# Fitting a nanobody to a reductase selenoprotein

The surface this binder covers has two neighbouring parts: a loop of acidic and hydrophobic residues that runs into a short strand, and a helix whose small residues lie among charged ones. It belongs to a bacterial selenoprotein B of the glycine/betaine/sarcosine/D-proline reductase family.

Target sequence, possibly a single domain: MALSRKCVPFTPFDRELAKSSIAIVTAGGVHMKEQEPFNIADELGDLTFRIIPPDVDSKNLMVTHHHYDHSDADHDINVVFPIDVLRDLVEEGFVGGVARKHVGYMGYTMQLKAMYEGTAPEIANEIDRGSRADAVVLTGG

Starting binder, a nanobody of 115 residues: QLQLVESGGGLVQAGGSMRLSCAASRNIRLYVMGWHRQAPGKQRELVAKILTDTTSYADSVKGRFTISRDNTKNTVYLQMNSLKVEDTAVYYCAAEDLSTGRDYWGQGTQVTVSS

Here is the predicted structure of the unmutated complex.
Amino acid sequence: MALSRKCVPFTPFDRELAKSSIAIVTAGGVHMKEQEPFNIADELGDLTFRIIPPDVDSKNLMVTHHHYDHSDADHDINVVFPIDVLRDLVEEGFVGGVARKHVGYMGYTMQLKAMYEGTAPEIANEIDRGSRADAVVLTGG
Amino acid sequence: QLQLVESGGGLVQAGGSMRLSCAASRNIRLYVMGWHRQAPGKQRELVAKILTDTTSYADSVKGRFTISRDNTKNTVYLQMNSLKVEDTAVYYCAAEDLSTGRDYWGQGTQVTVSS
């Protein structure tokens, strides 16, 4: 006889999500149209990121990236940066809030050590600093 | 605005060494710092860049040039050894803001390598 203890994680997201502030971090090259585009001409990739405010109009977002097919994201940014979906979930009471900072970066680089030791920790610091995000949604390109 | 001022350029014989400095008007910790060069009639090209302690170099200078920085002095250096005539160029210090991608450039310093 096998007694299976259900080791399914507690579903904290149903309750914890309703009290949680969520940040979006995307590797999909997302930025506001008025922000500097990522440098797609540099073979080594772009080590920089952009901070996206919680009240951004999704129509003011765009993708600059050359290492994935982003035609779907060009039509609907929510495919890689689901800000409107997040707002709907907050309005419906399933999520507690939209965090104060969100991040887009170009997830392609030949400089992996610099990304790991420089860029990624600073992205994390920006998400932690002043936003009090309780969870992060990570998306790719 | 971040201001960058290069110094240390001049005339040097082939095989010689030279060190360039770039003084920044404020803390450089959160910038991708770099050196670029432009030879007469050519496009500006990346020579070296540094973020935190991680460096990268153009193939043409690997093993001969070393980029470094001193955050307490807000200064970036380019140590150039085993200089060749083809290293002759105007050298520019550049900074790229990690969180905005905005570029800042110095005025440039001439390096001339004579045979």

Every structure here comes from a model, and every effect on binding is computed from those structures rather than measured. Numbering is sequential along each chain and follows no antibody scheme.

All three binding loops meet the target at the start. In CDR1, Leu30 rests against target Glu122 and Val32 against target Leu47. In CDR2, Lys49 forms a salt bridge with target Asp42, while Leu51 and Thr54 lie on the helix. CDR3 runs along target Thr48, Phe49 and Arg50. Each design is made from, and compared with, the best one so far, which we call the current lead.

## T100R

Would T100R, in CDR3, make this nanobody worse or better at binding the target? Worse, by prediction.

Binder Thr100 makes a backbone hydrogen bond with target Arg50, and arginine keeps it, so the contacts do not explain the loss. Placing one positive side chain near another may be unfavorable. The starting design remains the current lead.

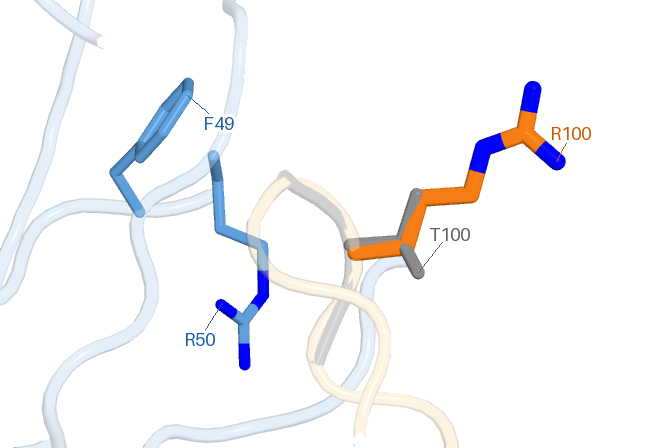
T100R beside target Phe49 and Arg50, with the old side chain in gray, the new one in orange and target residues in blue. Each close-up shows one of several predicted models, with close polar atoms joined by dashes; the text follows the consensus of the predictions, so the two can differ.

## S56N

Is predicted binding lower or higher after S56N, in CDR2? Neither; it is essentially the same.

Binder Ser56 hydrogen-bonds to target Gln111, whereas asparagine only grazes that residue and target Leu44. The bond disappears at no evident cost, perhaps because water serves these polar groups about as well. The replacement is not kept.

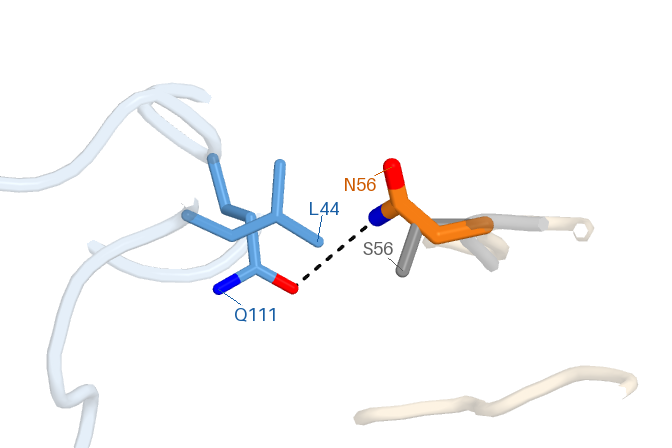
S56N with target Leu44 and Gln111.

## S56Q/S99W

Does the S56Q/S99W design lose affinity for the target? Yes, a large loss is predicted.

In the current lead, Ser56 bonds to target Gln111, and Ser99 in CDR3 lies against target Phe49. With both enlarged, the binder cannot be placed reliably on the target, leaving no new contacts to interpret. Crowding is plausible, but we cannot assign it to either replacement. Both are dropped.

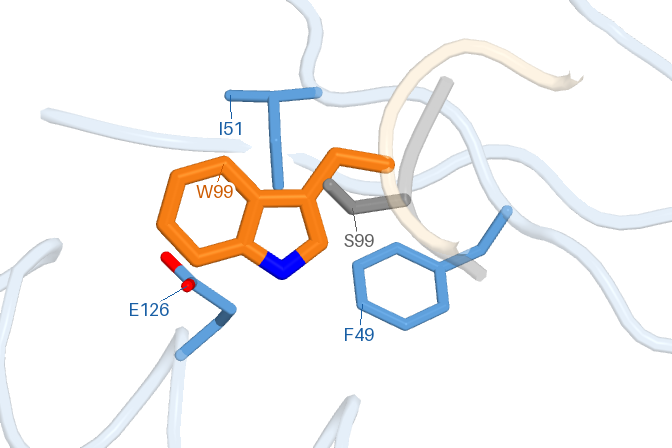
S99W with target Phe49, Ile51 and Glu126.

## L98A

In your view, is L98A, in CDR3, a gain or a loss for binding? Seemingly a loss, and the computed one is large.

Binder Leu98 touches target Thr48, Phe49 and Glu122, spanning loop and helix, while its backbone hydrogen-bonds to that of Phe49. The alanine design yields no dependable bound arrangement. Since alanine has the same backbone groups, the likely cause is the missing hydrophobic bulk, which may seat CDR3 on the target. Leucine stays.

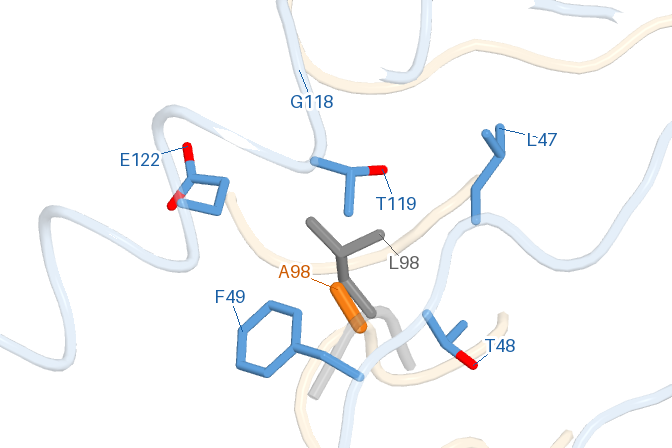
L98A among target Leu47, Thr48, Phe49, Gly118, Thr119 and Glu122.

## T52S/S99Y

Does T52S/S99Y raise, lower or preserve binding? It lowers it, according to the model.

In CDR2, Thr52 brushes target Glu117 and Gly118, and serine reaches only Glu117. Binder Tyr99 keeps the contact with target Phe49, leans on Glu126 and hydrogen-bonds to Glu122 and Glu126. Binder Thr54 also gains a bond to target Glu117.

These added contacts do not account for the decline. One possibility is that drawing glutamates away from water costs more than the new bonds repay, though neither replacement is tested alone. The current lead stands.

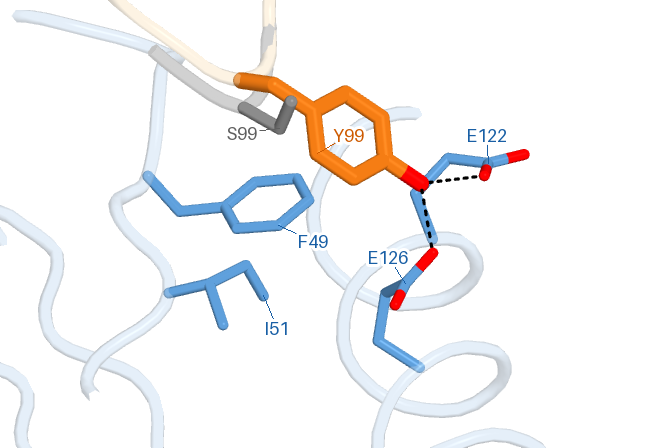
S99Y with target Phe49, Ile51, Glu122 and Glu126.

## S56G

Does S56G cost us anything in binding? No, it gains predicted binding.

Glycine gives up the serine's hydrogen bond to target Gln111 and has only faint contact there and with target Leu44. Other binder residues gain, however. Framework Leu46 now meets target Leu44, and Lys49 both lies against target Gln111 and hydrogen-bonds to the backbone of target Gly45. Removing the side chain may let this face settle closer, or glycine's backbone freedom may ease the fit. This design becomes the current lead.

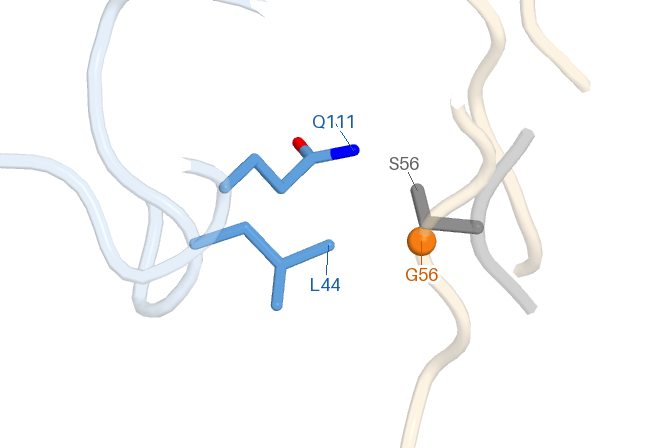
S56G with target Leu44 and Gln111.

## T100S

Would T100S make the binder worse or better? Neither, as far as the prediction goes.

Serine retains the backbone hydrogen bond with target Arg50 and adds one between its own main chain and that of target Phe49. Threonine's methyl group appears dispensable, yet the extra bond brings no clear benefit. The current lead keeps Thr100.

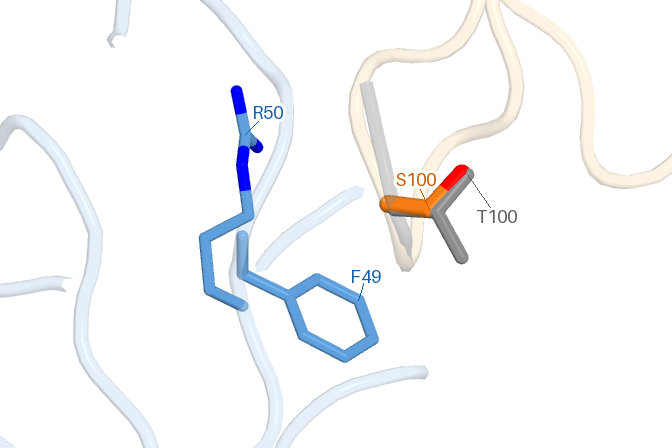
T100S with target Phe49 and Arg50.

## T54I/T55N

Is binding lower or higher after T54I/T55N, both in CDR2? Neither; the computed result is about the same.

Binder Ile54 sits against target Lys113 and Ala114 just as threonine does, suggesting that the hydroxyl is not needed there. Position 55 stays at the fringe of target Gln111. Elsewhere, binder Arg29 gains a salt bridge with target Glu122, while binder Leu51 loses contact with target Ala114. These shifts may cancel, and neither replacement is carried forward.

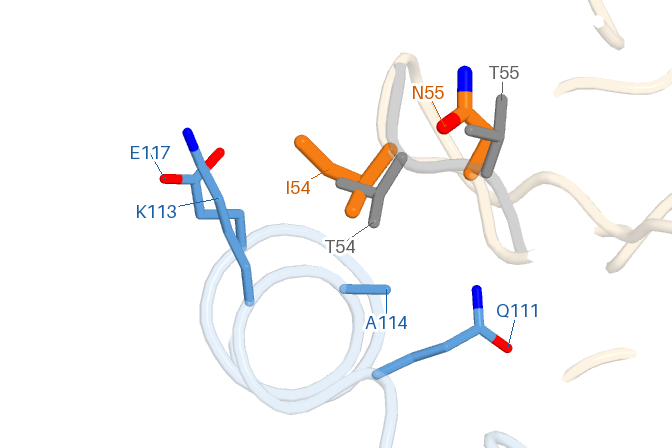
T54I/T55N with target Gln111, Lys113, Ala114 and Glu117.

## T55S/D97Q

Does the T55S/D97Q design lose affinity? No, it is predicted to gain affinity.

Both positions are peripheral before and after: 55 skims target Gln111, and 97, in CDR3, skims target Thr48. Binder Thr100 gains a main-chain hydrogen bond with target Phe49, but a similar bond accompanies T100S without benefit. Removing a negative charge near an acidic target loop might help, as might a subtle change in loop shape. The credit belongs to the pair, and both enter the current lead.

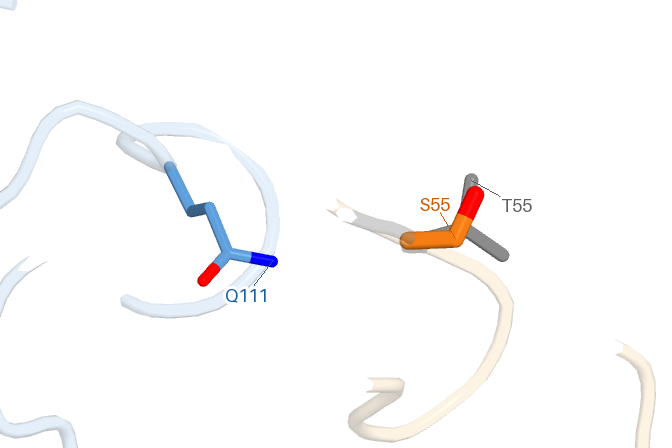
T55S with target Gln111.

## G56E

Would you call G56E a gain or a loss for binding? A loss, the model suggests.

Glutamate presses against target Leu44 and Gln111, which glycine hardly reaches, and binder Arg29 gains a salt bridge with target Glu122. But binder Leu46 loses its contact with target Leu44. The longer side chain may act as a spacer, and it also brings negative charge toward an acidic loop. We keep Gly56.

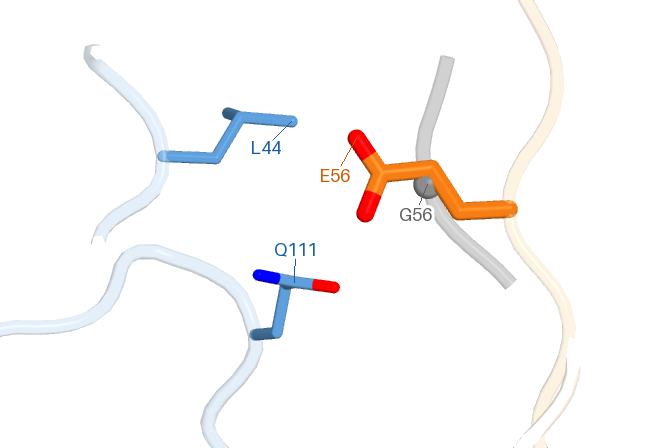
G56E with target Leu44 and Gln111.

## Q97L

Does Q97L raise, lower or preserve binding? It is expected to preserve it.

Leucine, like glutamine, makes only glancing contact with target Thr48. A hydrophobic side chain offers little unless it is buried. That two uncharged residues perform alike fits the idea that losing aspartate's charge is useful, without proving it. Gln97 stays in the current lead.

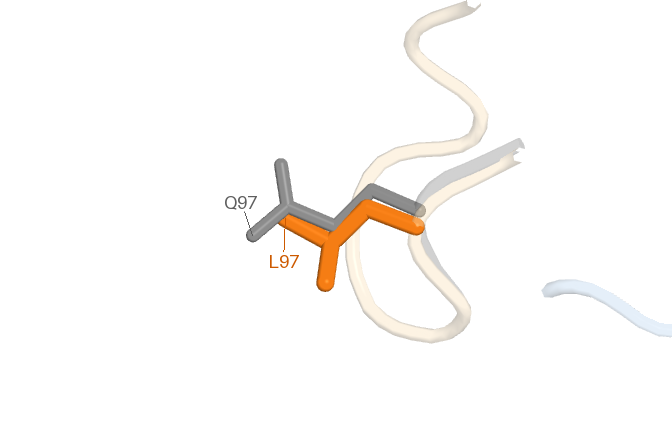
Q97L, with no target residue near enough to be drawn.

## L98R

Does L98R cost us anything in binding? Yes, a great deal of predicted binding is lost.

Arginine keeps the main-chain bond with target Phe49 and the contact with target Glu122, and adds a hydrogen bond to the backbone of target Gly118. However, leucine's packing against Phe49 is gone, and binder Leu30 parts from Glu122. Although a nearby glutamate might seem to invite a positive charge, this result and L98A together suggest that the site needs a substantial nonpolar side chain. Leu98 is retained.

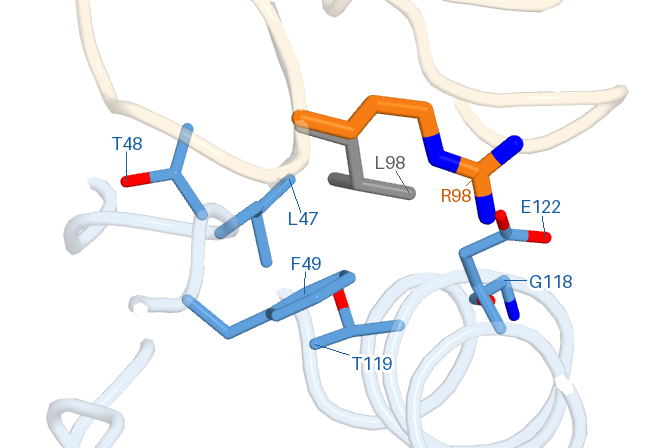
L98R among target Leu47, Thr48, Phe49, Gly118, Thr119 and Glu122.

## T52I/T54P/T100S/D103K

Would T52I/T54P/T100S/D103K, spread over CDR2 and CDR3, make binding worse or better? Better, by prediction.

Where binder Thr52 only brushes the helix, Ile52 nestles against target Lys113, Ala114 and Glu117. Lysine and glutamate have hydrocarbon stems that can accommodate such a nonpolar neighbour. Binder Pro54 keeps threonine's contact with Lys113, gives up Ala114 and may stiffen CDR2. Binder Lys49 gains a backbone hydrogen bond with target Gln111.

In CDR3, Ser100 keeps the bonds to target Phe49 and Arg50. Position 103 has no lasting target contact as either residue, though lysine may suit the acidic surface from a distance. Ile52 is a tempting explanation, but no design isolates it. All four replacements pass into the current lead.

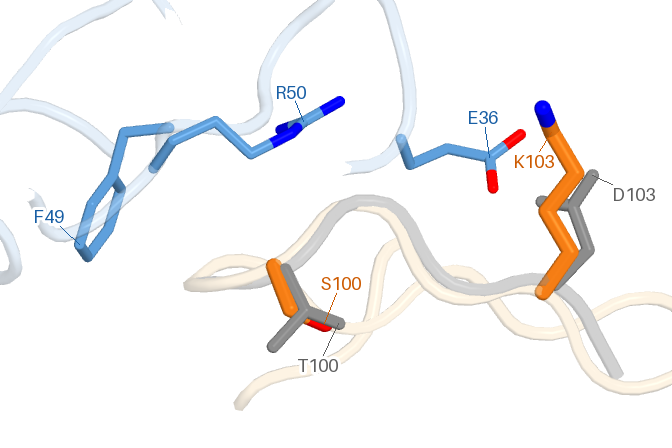
T100S/D103K with target Glu36, Phe49 and Arg50.

## G56A

Is binding lower or higher after G56A? Lower, in the model.

The added methyl group makes firmer contact with target Leu44 and Gln111. Meanwhile, binder Leu46 loses Leu44, and binder Lys49 loses both its packing and its backbone hydrogen bond with Gln111. As with glutamate, contact gained at position 56 seems to come at the neighbours' expense, and here charge cannot be the reason. Glycine stays.

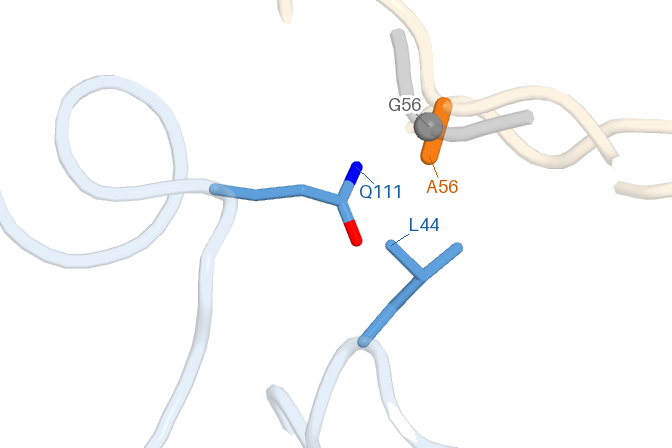
G56A with target Leu44 and Gln111.

## I52Y/S99V/S100Y/G101Y

Does the I52Y/S99V/S100Y/G101Y design lose affinity? Yes, predicted affinity falls sharply.

In the current lead, Ile52 lies on the target helix, Ser99 and Ser100 follow target Phe49 and Arg50, and Gly101 lightly touches target Glu36, Thr48, Phe49 and Arg50. The new design has no trustworthy placement on the target. Three tyrosines may be too bulky, and losing glycine may distort CDR3, but the effects cannot be separated. None is kept.

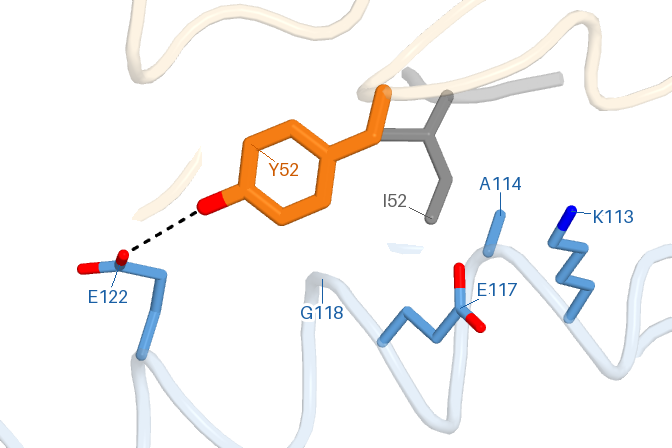
I52Y with target Lys113, Ala114, Glu117, Gly118 and Glu122.

## V32I

What is your view of V32I, in CDR1: a gain or a loss for binding? The computation points to a loss.

Both side chains touch target Leu47. Yet the contacts that vanish with G56A vanish again: binder Leu46 with target Leu44, and binder Lys49 with target Gln111. One extra carbon may be enough to prop this face away from the target. The current lead keeps Val32.

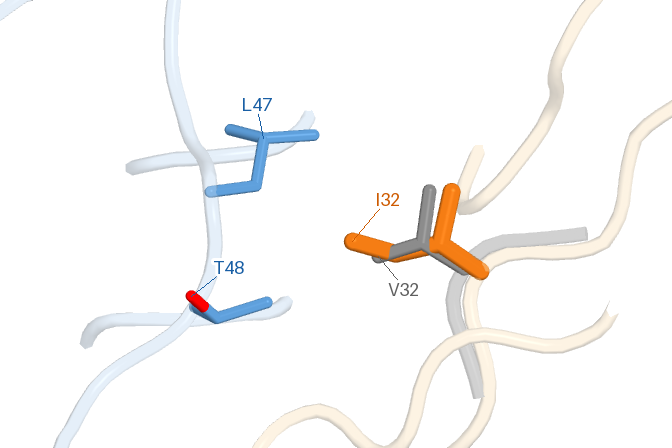
V32I with target Leu47 and Thr48.

## K49L/D53Y

Does K49L/D53Y, in CDR2, raise, lower or preserve binding? It lowers predicted binding.

Binder Lys49 uses its charged tip to engage target Asp42 and the Gly45 backbone, lies along target Leu44 and Gln111, and shares a backbone hydrogen bond with Gln111. Leucine merely grazes Leu44 and Gln111. Binder Tyr53, where aspartate scarcely reaches target Lys113, rests on Lys113 and Glu117 and hydrogen-bonds to the latter.

The surroundings shift too. Binder Ser55 gains packing and a hydrogen bond with target Gln111, and Ile52 trades target Ala114 for Gly118, while binder Leu46 and Pro54 lose target Leu44 and Lys113, respectively. Losing the lysine's network probably outweighs the gains, although the tyrosine could share the blame. Both replacements are dropped.

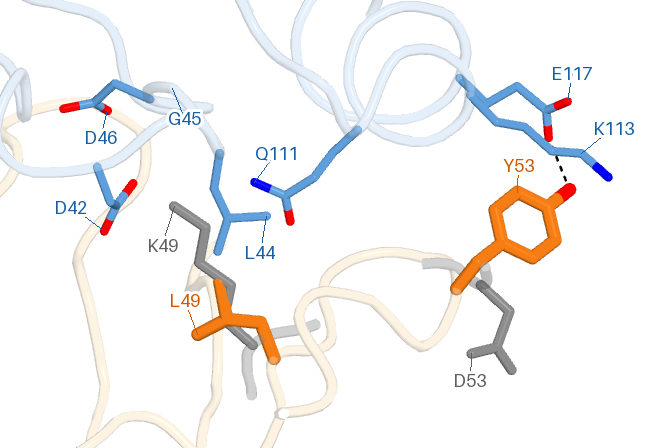
K49L/D53Y with target Asp42, Leu44, Gly45, Asp46, Gln111, Lys113 and Glu117.

## T52I/T54P/T55S/S56G/D97Q/T100S/D103K

The best design overall carries these seven replacements. It is predicted to bind far better than the starting nanobody, and its interface is modelled with confidence.

Final sequence: QLQLVESGGGLVQAGGSMRLSCAASRNIRLYVMGWHRQAPGKQRELVAKILIDPSGYADSVKGRFTISRDNTKNTVYLQMNSLKVEDTAVYYCAAEQLSSGRKYWGQGTQVTVSS

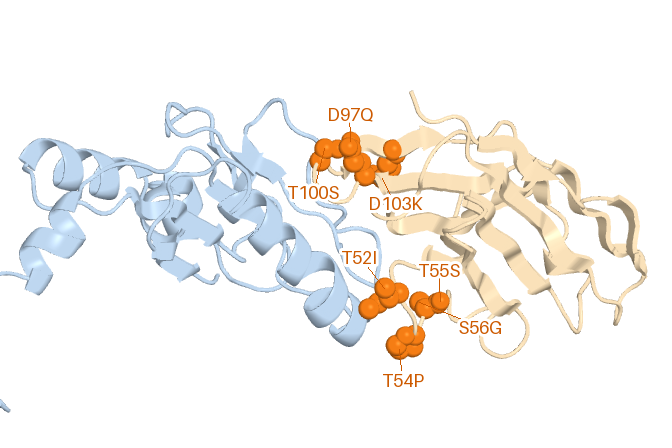
The whole final complex, with the target in pale blue, the binder in pale orange and side chains that differ from the start as orange spheres.

What, then, does this target want from a binder? In CDR3, the predictions favor leucine at 98, lying between target Phe49 and Glu122, with neither alanine nor arginine a workable substitute. Beside it they favor small residues: serine at 99, and serine or threonine at 100, where backbone hydrogen bonds engage target Phe49 and Arg50. Binder position 97 accepts either glutamine or leucine.

Against the acidic loop, they favor binder Lys49 paired with target Asp42, along with glycine at 56 and valine at 32, which seem to leave room for Lys49 and framework Leu46 to reach the target. Against the helix, the favored design presents nonpolar Leu30, Leu51, Ile52 and Pro54, though their separate contributions are untested. It also sheds two CDR3 aspartates, each in company with other replacements.

The predictions argue against extra bulk at binder positions 32 and 56, arginine at 98 or 100, and combinations that put large aromatic residues at 99 to 101. On this surface, they favor adding a contact only when the existing ones around Lys49 and Leu98 survive.